A glutamate sits at the very tip of our target, a putative bacterial pre-16S rRNA nuclease. It is the last residue in the chain, and side chains from two loops of a designed nanobody gather around it.

The target sequence is: MIKTVLGFDFGTKYIGVAVGYTSPLMAQPLTSLIAQKGEPPWKEIDTLIKTWSPDALIVGMPLNMDGSEQPMTQSAGLFSENLKQRFHLPIFAVDERLTTIEARARLFSSGGYKALQKKAIDSVSAQLIVEMWLESTRYE

The starting nanobody is: QLQLVESGGGLVQAGGSMRLSCAASRNIRNRPMGWHRQAPGKQRELVAKIDNFGTDYADSVKGRFTISRDNTKNTVYLQMNSLKVEDTAVYYCAAESPLTQENYWGQGTQVTVSS

The predicted pose of the binder on its target:
């Protein structure tokens, strides 16, 4: 039974992280991790997983607007496979084609242009990814 | 509650093609979906699955079957080409529960391939 999740907005330089809960349905941005040459900071990810004890992991999949794959889609897929092998938790993919636009809008609404820092955008994008996954649980 | 309704089954000659559809009553955008089949006296077996990571197929259907979905219509498809008599079965649409990973099932649609 999944109660707590961690969500990831994968990027080759930065990885946004958020936590989500299924009862009540809510998500919160946590942080943005630094990835070097597409190498995720696995020690920091391990610490987050130990701290939050998630029952599942959520990864955003950056598809083109027509649903086709792009190079980042394959990198996010590889990241997800590594998460599965390292942590042995269920992994879910969320279609994130519009999450960055909404993350920027949400941050701008709360703090104007100063709130549009890259780290904040990444963690709110991860929050939106988790929120989209949580919506799929609403009528379970 | 999520409901799944399969359609498109029927009788087809070996070598023919058929497209199955599965209409979902709710948003399937981020939900793992699949097709399974069960021939008489056999266990239900996975045919194809799709999620936002991609697609996967049973060895017996690779190259002949294609799973796809249209999230705007909440519909999953199974395009079946080069059909064989051994493809004869009841085909079921499946949706994975995000909380338990157990499947919701449709009622099934019969596919009969004649020689």
């Amino acid at each position: 039974m999944i109660k707590t999740v961690l969500g990831f907005d994968f990027g080759t330089k930065y990885i946004g992280v958020a936590v989500g809960y299924t009862s009540p349905l809510m998500a919160q941005p946590l942080t943005s991790l630094i990835a070097q040459k597409g190498e995720p900071p696995w020690k920091e990810i391990d610490t987050l997983i130990k701290t939050w004890s998630p029952d599942a992991l959520i990864v955003g999949m950056p598809l083109n607007m027509d649903g086709s794959e792009q190079p980042m889609t394959q990198s996010a897929g590889l990241f997800s496979e590594n998460l599965k092998q390292r942590f042995h938790l269920p992994i879910f993919a969320v279609d994130e084609r519009l999450t960055t636009i909404e993350a920027r809008a949400r941050l701008f609404s709360s703090g104007g242009y100063k709130a549009l820092q890259k780290k904040a955008i990444d963690s709110v994008s991860a929050q939106l990814i988790v929120e989209m996954w949580l919506e799929s649980t609403r009528y379970e | 509650q999520l409901q799944l309704v399969e359609s498109g089954g029927g009788l087809v000659q070996a070598g023919g093609s058929m497209r199955l559809s599965c209409a979902a009553s709710r948003n399937i955008r981020n939900r793992p979906m699949g097709w399974h089949r069960q021939a008489p006296g056999k266990q239900r077996e996975l045919v194809a699955k799709i999620d936002n990571f991609g697609t996967d197929y049973a060895d017996s259907v690779k190259g002949r079957f294609t799973i796809s979905r249209d999230n705007t219509k909440n519909t999953v498809y199974l395009q079946m080409n080069s059909l064989k008599v051994e493809d004869t079965a009841v085909y079921y649409c499946a949706a994975e529960s995000p909380l338990t990973q157990e499947n919701y099932w449709g009622q099934g649609t019969q596919v009969t391939v004649s020689s």

That glutamate is Glu140, counting sequentially along each chain. The binder's CDR1 loop offers it a salt bridge from Arg31, while CDR3 covers it, the adjoining helix and the target's N-terminus. CDR2 lies against a target strand around Ala93. All structures and binding effects here are computed rather than measured, so they may be mistaken. Each mutant is made from the current lead, initially the starting nanobody.

The first mutant changes Pro98 to Leu in CDR3, where the proline rests against the target's Trp133, Thr137 and Glu140. When this change enters the current lead, predicted binding is greatly weakened. No reliable pose emerges, so the cause is uncertain, though this version of the loop may depend on proline's rigidity.

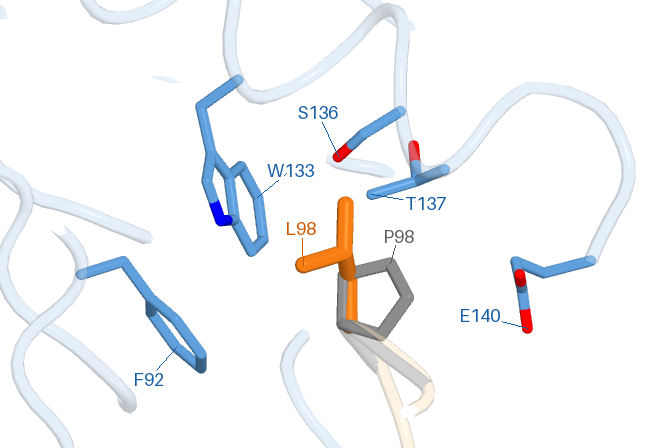
Pro98 to Leu, overlaid on the earlier pose, with the old side chain gray, the new one orange and target residues including Trp133 and Glu140 blue. In every panel, a dashed line is a polar contact in that particular model; the discussion ignores those that don't recur across predictions.

In CDR1, Arg29 to Tyr replaces a residue that forms a salt bridge with the target's Asp95. Compared with the current lead, it produces looser predicted binding. Tyrosine touches Asp95 and hydrogen bonds to it, but a neutral ring probably cannot make up for the lost charge attraction.

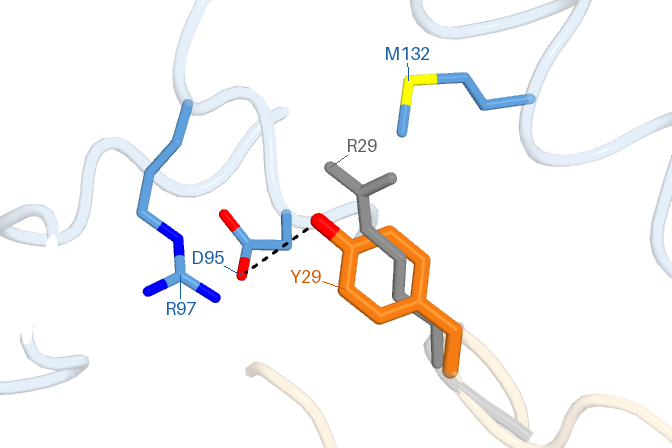
Arg29 to Tyr, beside target Asp95, Arg97 and Met132.

Phe53 to Trp enlarges a CDR2 ring nestled among the target's Met61, Ser80, Ile91, Phe92 and Ala93. Computationally, this mutant binds far less favorably than the current lead. Its placement is uncertain, and the double ring may simply be too big for the space.

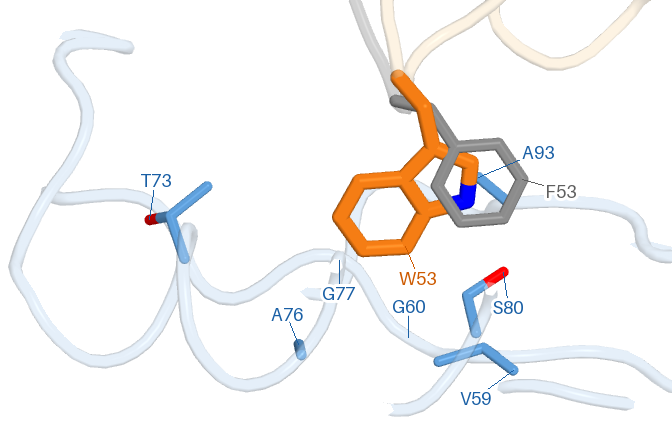
Phe53 to Trp, with target residues including Val59, Ser80 and Ala93.

Thr100 to Glu puts a charge where CDR3 touches the target's Met1. Given this change, the binder is expected to bind worse. The glutamate finds no steady partner, and despite some new packing elsewhere, hydrogen bonds from binder Leu99 to target Ile2 and binder Tyr104 to target Glu140 disappear. Binder Arg29 also ends up near the like-charged target Arg97, suggesting an unfavorable shift across the interface.

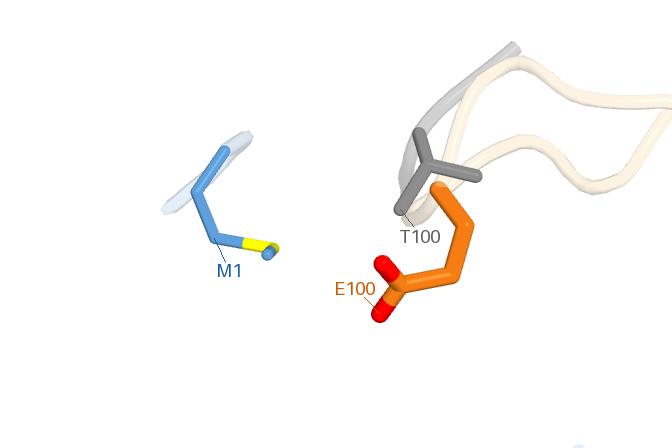
Thr100 to Glu, near target Met1.

Next door, Leu99 to Asn alters a residue that contacts the target's Met1, Thr22, Thr137 and Glu140 and pairs backbones with Ile2. With this change in the current lead, modelled binding weakens. There is no dependable pose to inspect, but a polar amide is plausibly a poor substitute for leucine's greasy surface.

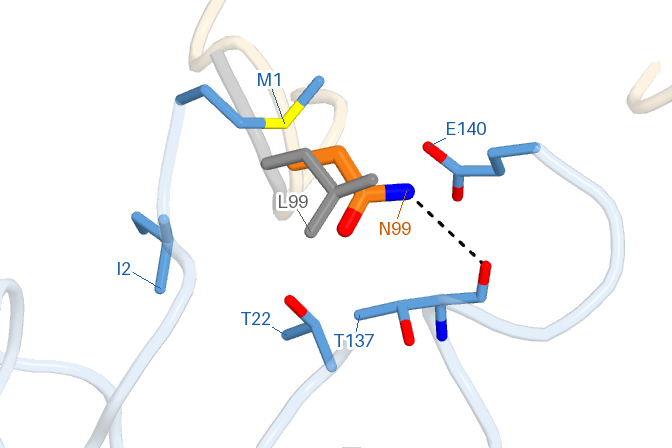
Leu99 to Asn, among target Met1, Ile2, Thr22, Thr137 and Glu140.

Pro98 to Trp returns to the proline lying against the target's Trp133, Thr137 and Glu140. It produces much looser predicted binding than the current lead. The complex cannot be placed with confidence, and lost rigidity, excess bulk or both could be responsible.

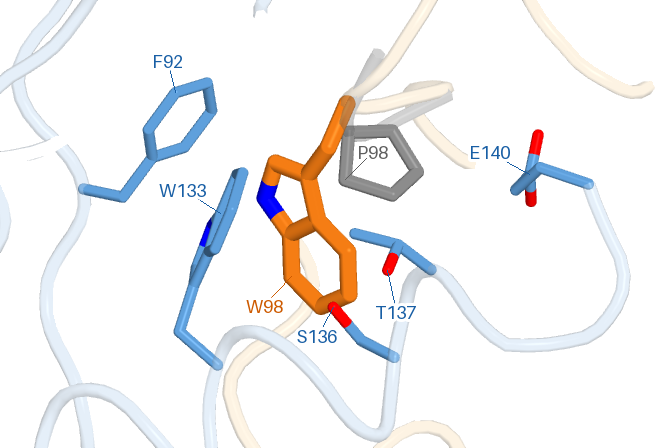
Pro98 to Trp, overlaid on the earlier pose near target Phe92, Trp133 and Glu140.

Asn30 to Ser shortens a CDR1 residue that leans on the target's Val94 and hydrogen bonds to the backbone of Asp95. In the calculations, this mutant compares very unfavorably with the current lead. It has no convincing pose, perhaps because serine is too short to fasten the loop to the strand.

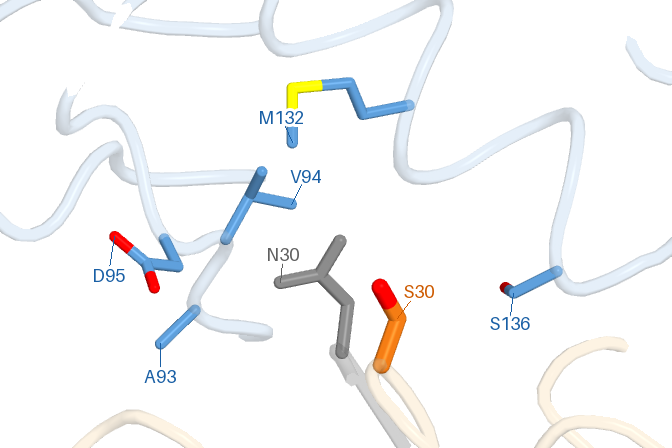
Asn30 to Ser, near target Ala93, Val94 and Asp95.

Ser97 to Asn lengthens a CDR3 side chain that hydrogen bonds to the target's Glu140. With it, the binder is predicted to bind better, and this mutant becomes the current lead. Asparagine keeps the same partner, so the contacts do not explain the gain, although its amide may offer better geometry.

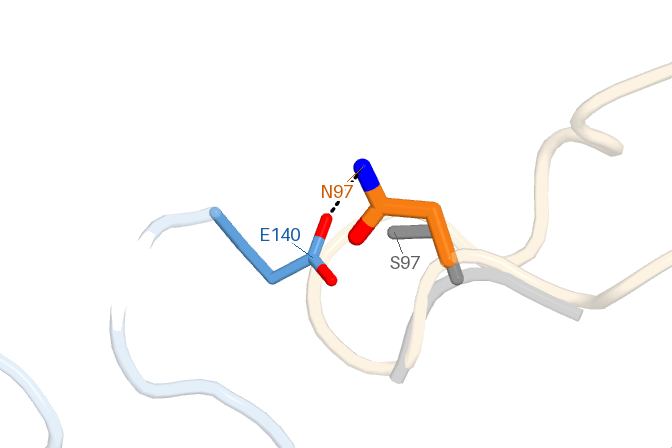
Ser97 to Asn, beside target Glu140.

Glu96 to Gln removes a charge from a CDR3 residue that only grazes the target's Phe92. When it is introduced, predicted binding is essentially unchanged, and the current lead stays. Glutamine brushes Phe92 just as lightly, while binder Gln101 picks up target Pro90. The charge here seems to matter little.

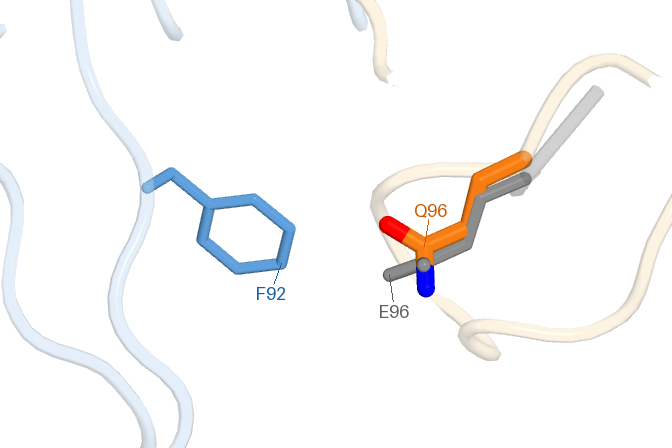
Glu96 to Gln, near target Phe92.

Leu99 to Ile reshapes the side chain lying against the target's Met1, Thr22, Thr137 and Glu140. Relative to the current lead, it gives looser modelled binding. Those contacts and the backbone bond to Ile2 survive, and binder Gln101 gains target Pro90, leaving no obvious culprit. Branching closer to the backbone may fit less comfortably.

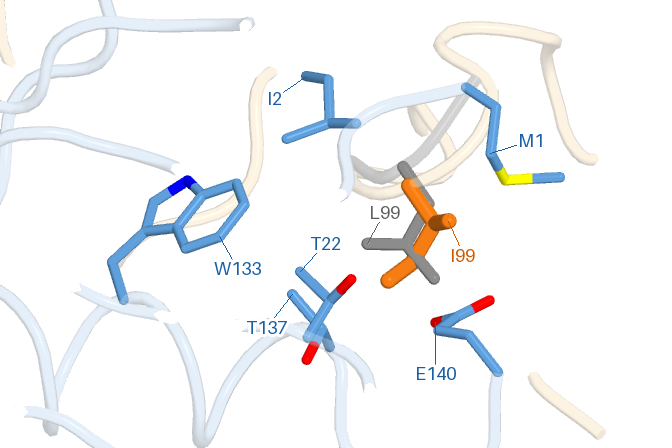
Leu99 to Ile, among target Met1, Ile2, Thr22 and Thr137.

Asn30 to Val puts a hydrophobic group in place of the amide that meets the target's Val94 and Asp95 backbone. Computationally, the mutant binds far less favorably than the current lead. Valine touches Val94, Trp133 and Ser136, but the hydrogen bond is gone, and binder Gln101 leaves target Phe92. Extra packing apparently cannot replace that polar anchor.

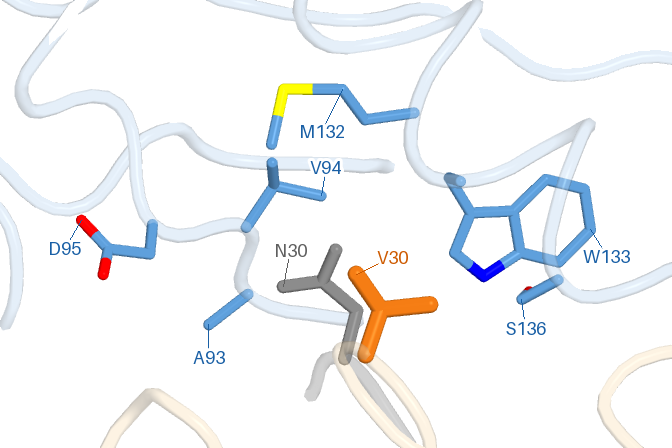
Asn30 to Val, with target Val94, Asp95, Trp133 and Ser136.

Pro98 to Leu, now alongside Asn97, again replaces the proline touching the target's Trp133, Thr137 and Glu140. Given this change, the binder is expected to bind far better, making it the current lead. Leucine keeps those partners, reaches Phe92 and Ser136, and hydrogen bonds to Glu140 through its backbone, though binder Tyr104 no longer rests on that glutamate.

Unlike proline, leucine has a backbone NH to donate, and its side chain suits aromatic neighbors. Yet the same change fares badly beside Ser97. Position 97 is the only difference between those mutants, so asparagine may support a loop shape that lets leucine settle in.

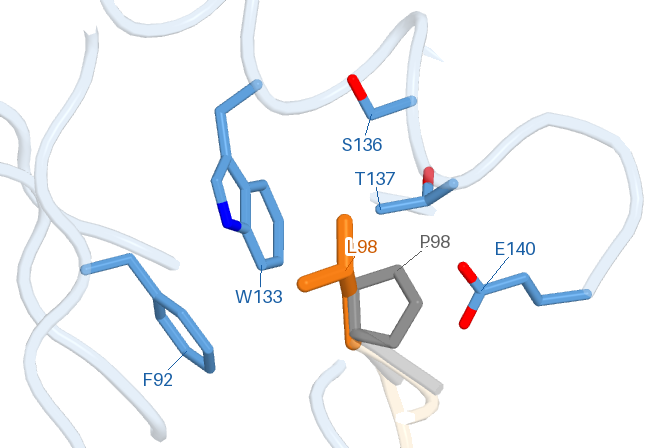
Pro98 to Leu, among target Phe92, Trp133, Ser136, Thr137 and Glu140.

Asn30 to Ser also returns in this new setting, trimming the residue that holds the target's Val94 and Asp95. When it enters the current lead, predicted binding is weakened. Serine merely skims the strand and helix, and binder Leu98 loses its packing against target Glu140. The missing bond to Asp95 is the likely cost.

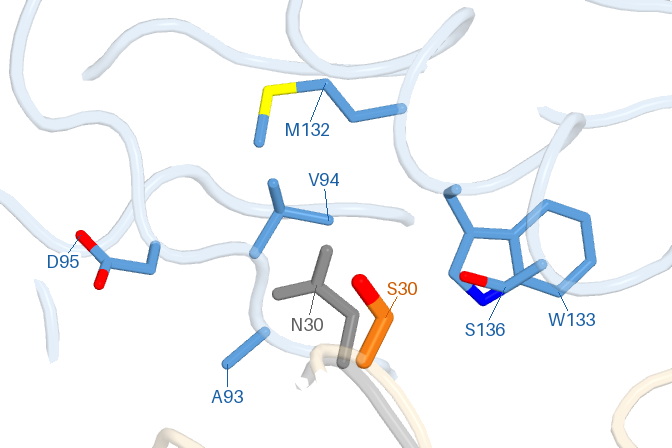
Asn30 to Ser, with target Val94, Asp95, Met132 and Trp133.

Arg26 to Trp swaps the CDR1 residue lying against the target's Tyr139. Compared with the current lead, it produces much looser computed binding. No trustworthy pose results. Arginine can lay its positive charge against an aromatic ring, an attraction that may be missed here.

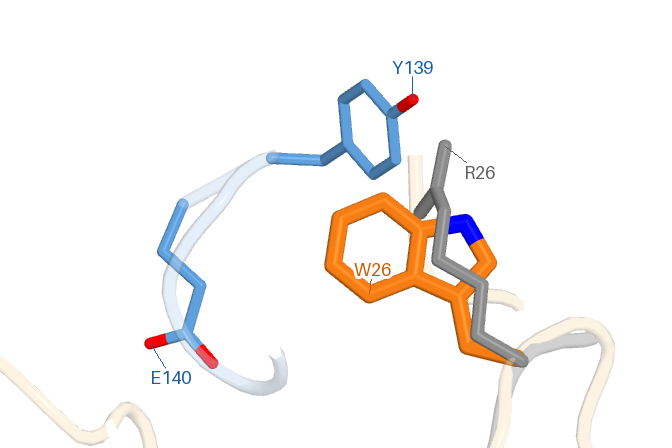
Arg26 to Trp, overlaid on the earlier pose beside target Tyr139 and Glu140.

Asn30 to Lys brings a long, positive side chain to the contact with the target's Val94 and Asp95. In the calculations, it binds far less favorably than the current lead. Lysine touches Val94, Met132 and Ser136 without bonding to Asp95, while binder Leu98 loses its hold on target Trp133 and Glu140. Its length probably disturbs the neighboring loop.

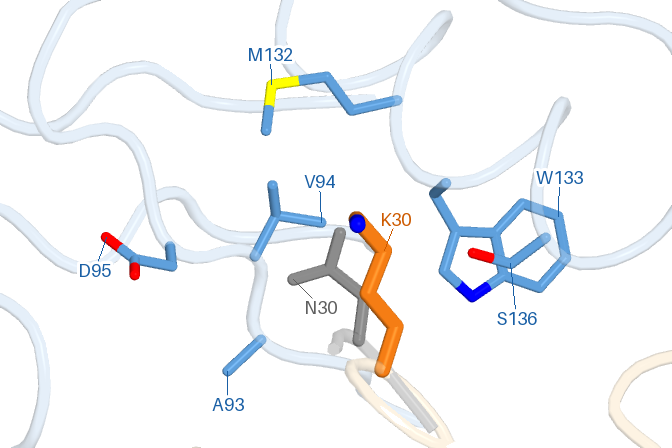
Asn30 to Lys, with target Val94, Asp95, Met132 and Ser136.

Arg26 to Glu reverses the charge resting on the target's Tyr139. With this change, the binder is predicted to bind far worse than the current lead. Glutamate makes no lasting target contact, and binder Leu98 stops packing against target Glu140. The acidic chain end may repel it, and both replacements are consistent with a preference for arginine.

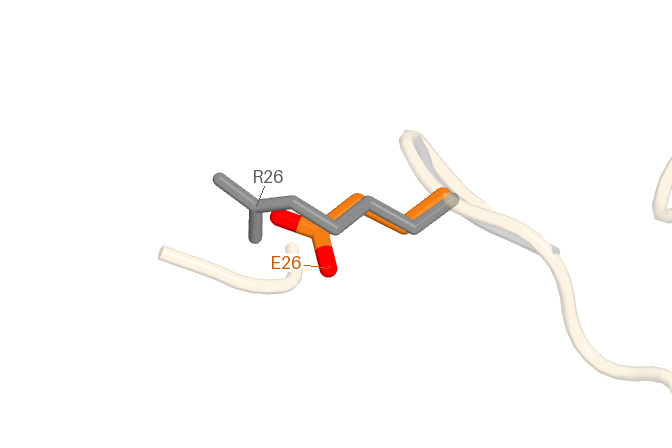
Arg26 to Glu, with the old binder overlaid on the new pose and no target residue near enough to draw.

The best design overall carries Ser97 to Asn and Pro98 to Leu. It has a confidently modelled interface and is predicted to bind far better than the start.

Its sequence is: QLQLVESGGGLVQAGGSMRLSCAASRNIRNRPMGWHRQAPGKQRELVAKIDNFGTDYADSVKGRFTISRDNTKNTVYLQMNSLKVEDTAVYYCAAENLLTQENYWGQGTQVTVSS

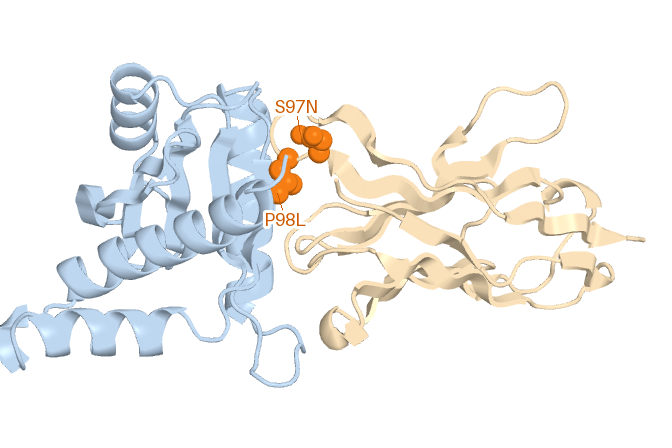
The final complex, with the target pale blue, the binder pale orange and the changed side chains as orange spheres.

For this target, the predictions favor a CDR3 that wraps Glu140 with asparagine at 97 and leucines at 98 and 99. Leu98 reaches the target's Phe92 and Trp133, but is predicted to help beside Asn97 and hurt beside Ser97. Along the target strand, the predictions favor the binder's Asn30 for its hydrogen bond to the backbone and Phe53 for its fit, while Arg26 suits target Tyr139. Binder Arg31, Pro32, Asn52 and Gln101 also make contacts but remain untested. Arginine is preferred to tyrosine at 29 in the starting design, although its salt bridge is absent from the final interface.

In the binder, the predictions argue against tryptophan at 26, 53 or, at least beside Ser97, 98. They also disfavor glutamate at 26 or 100, asparagine or isoleucine at 99, and trading Asn30's hydrogen bond for more packing.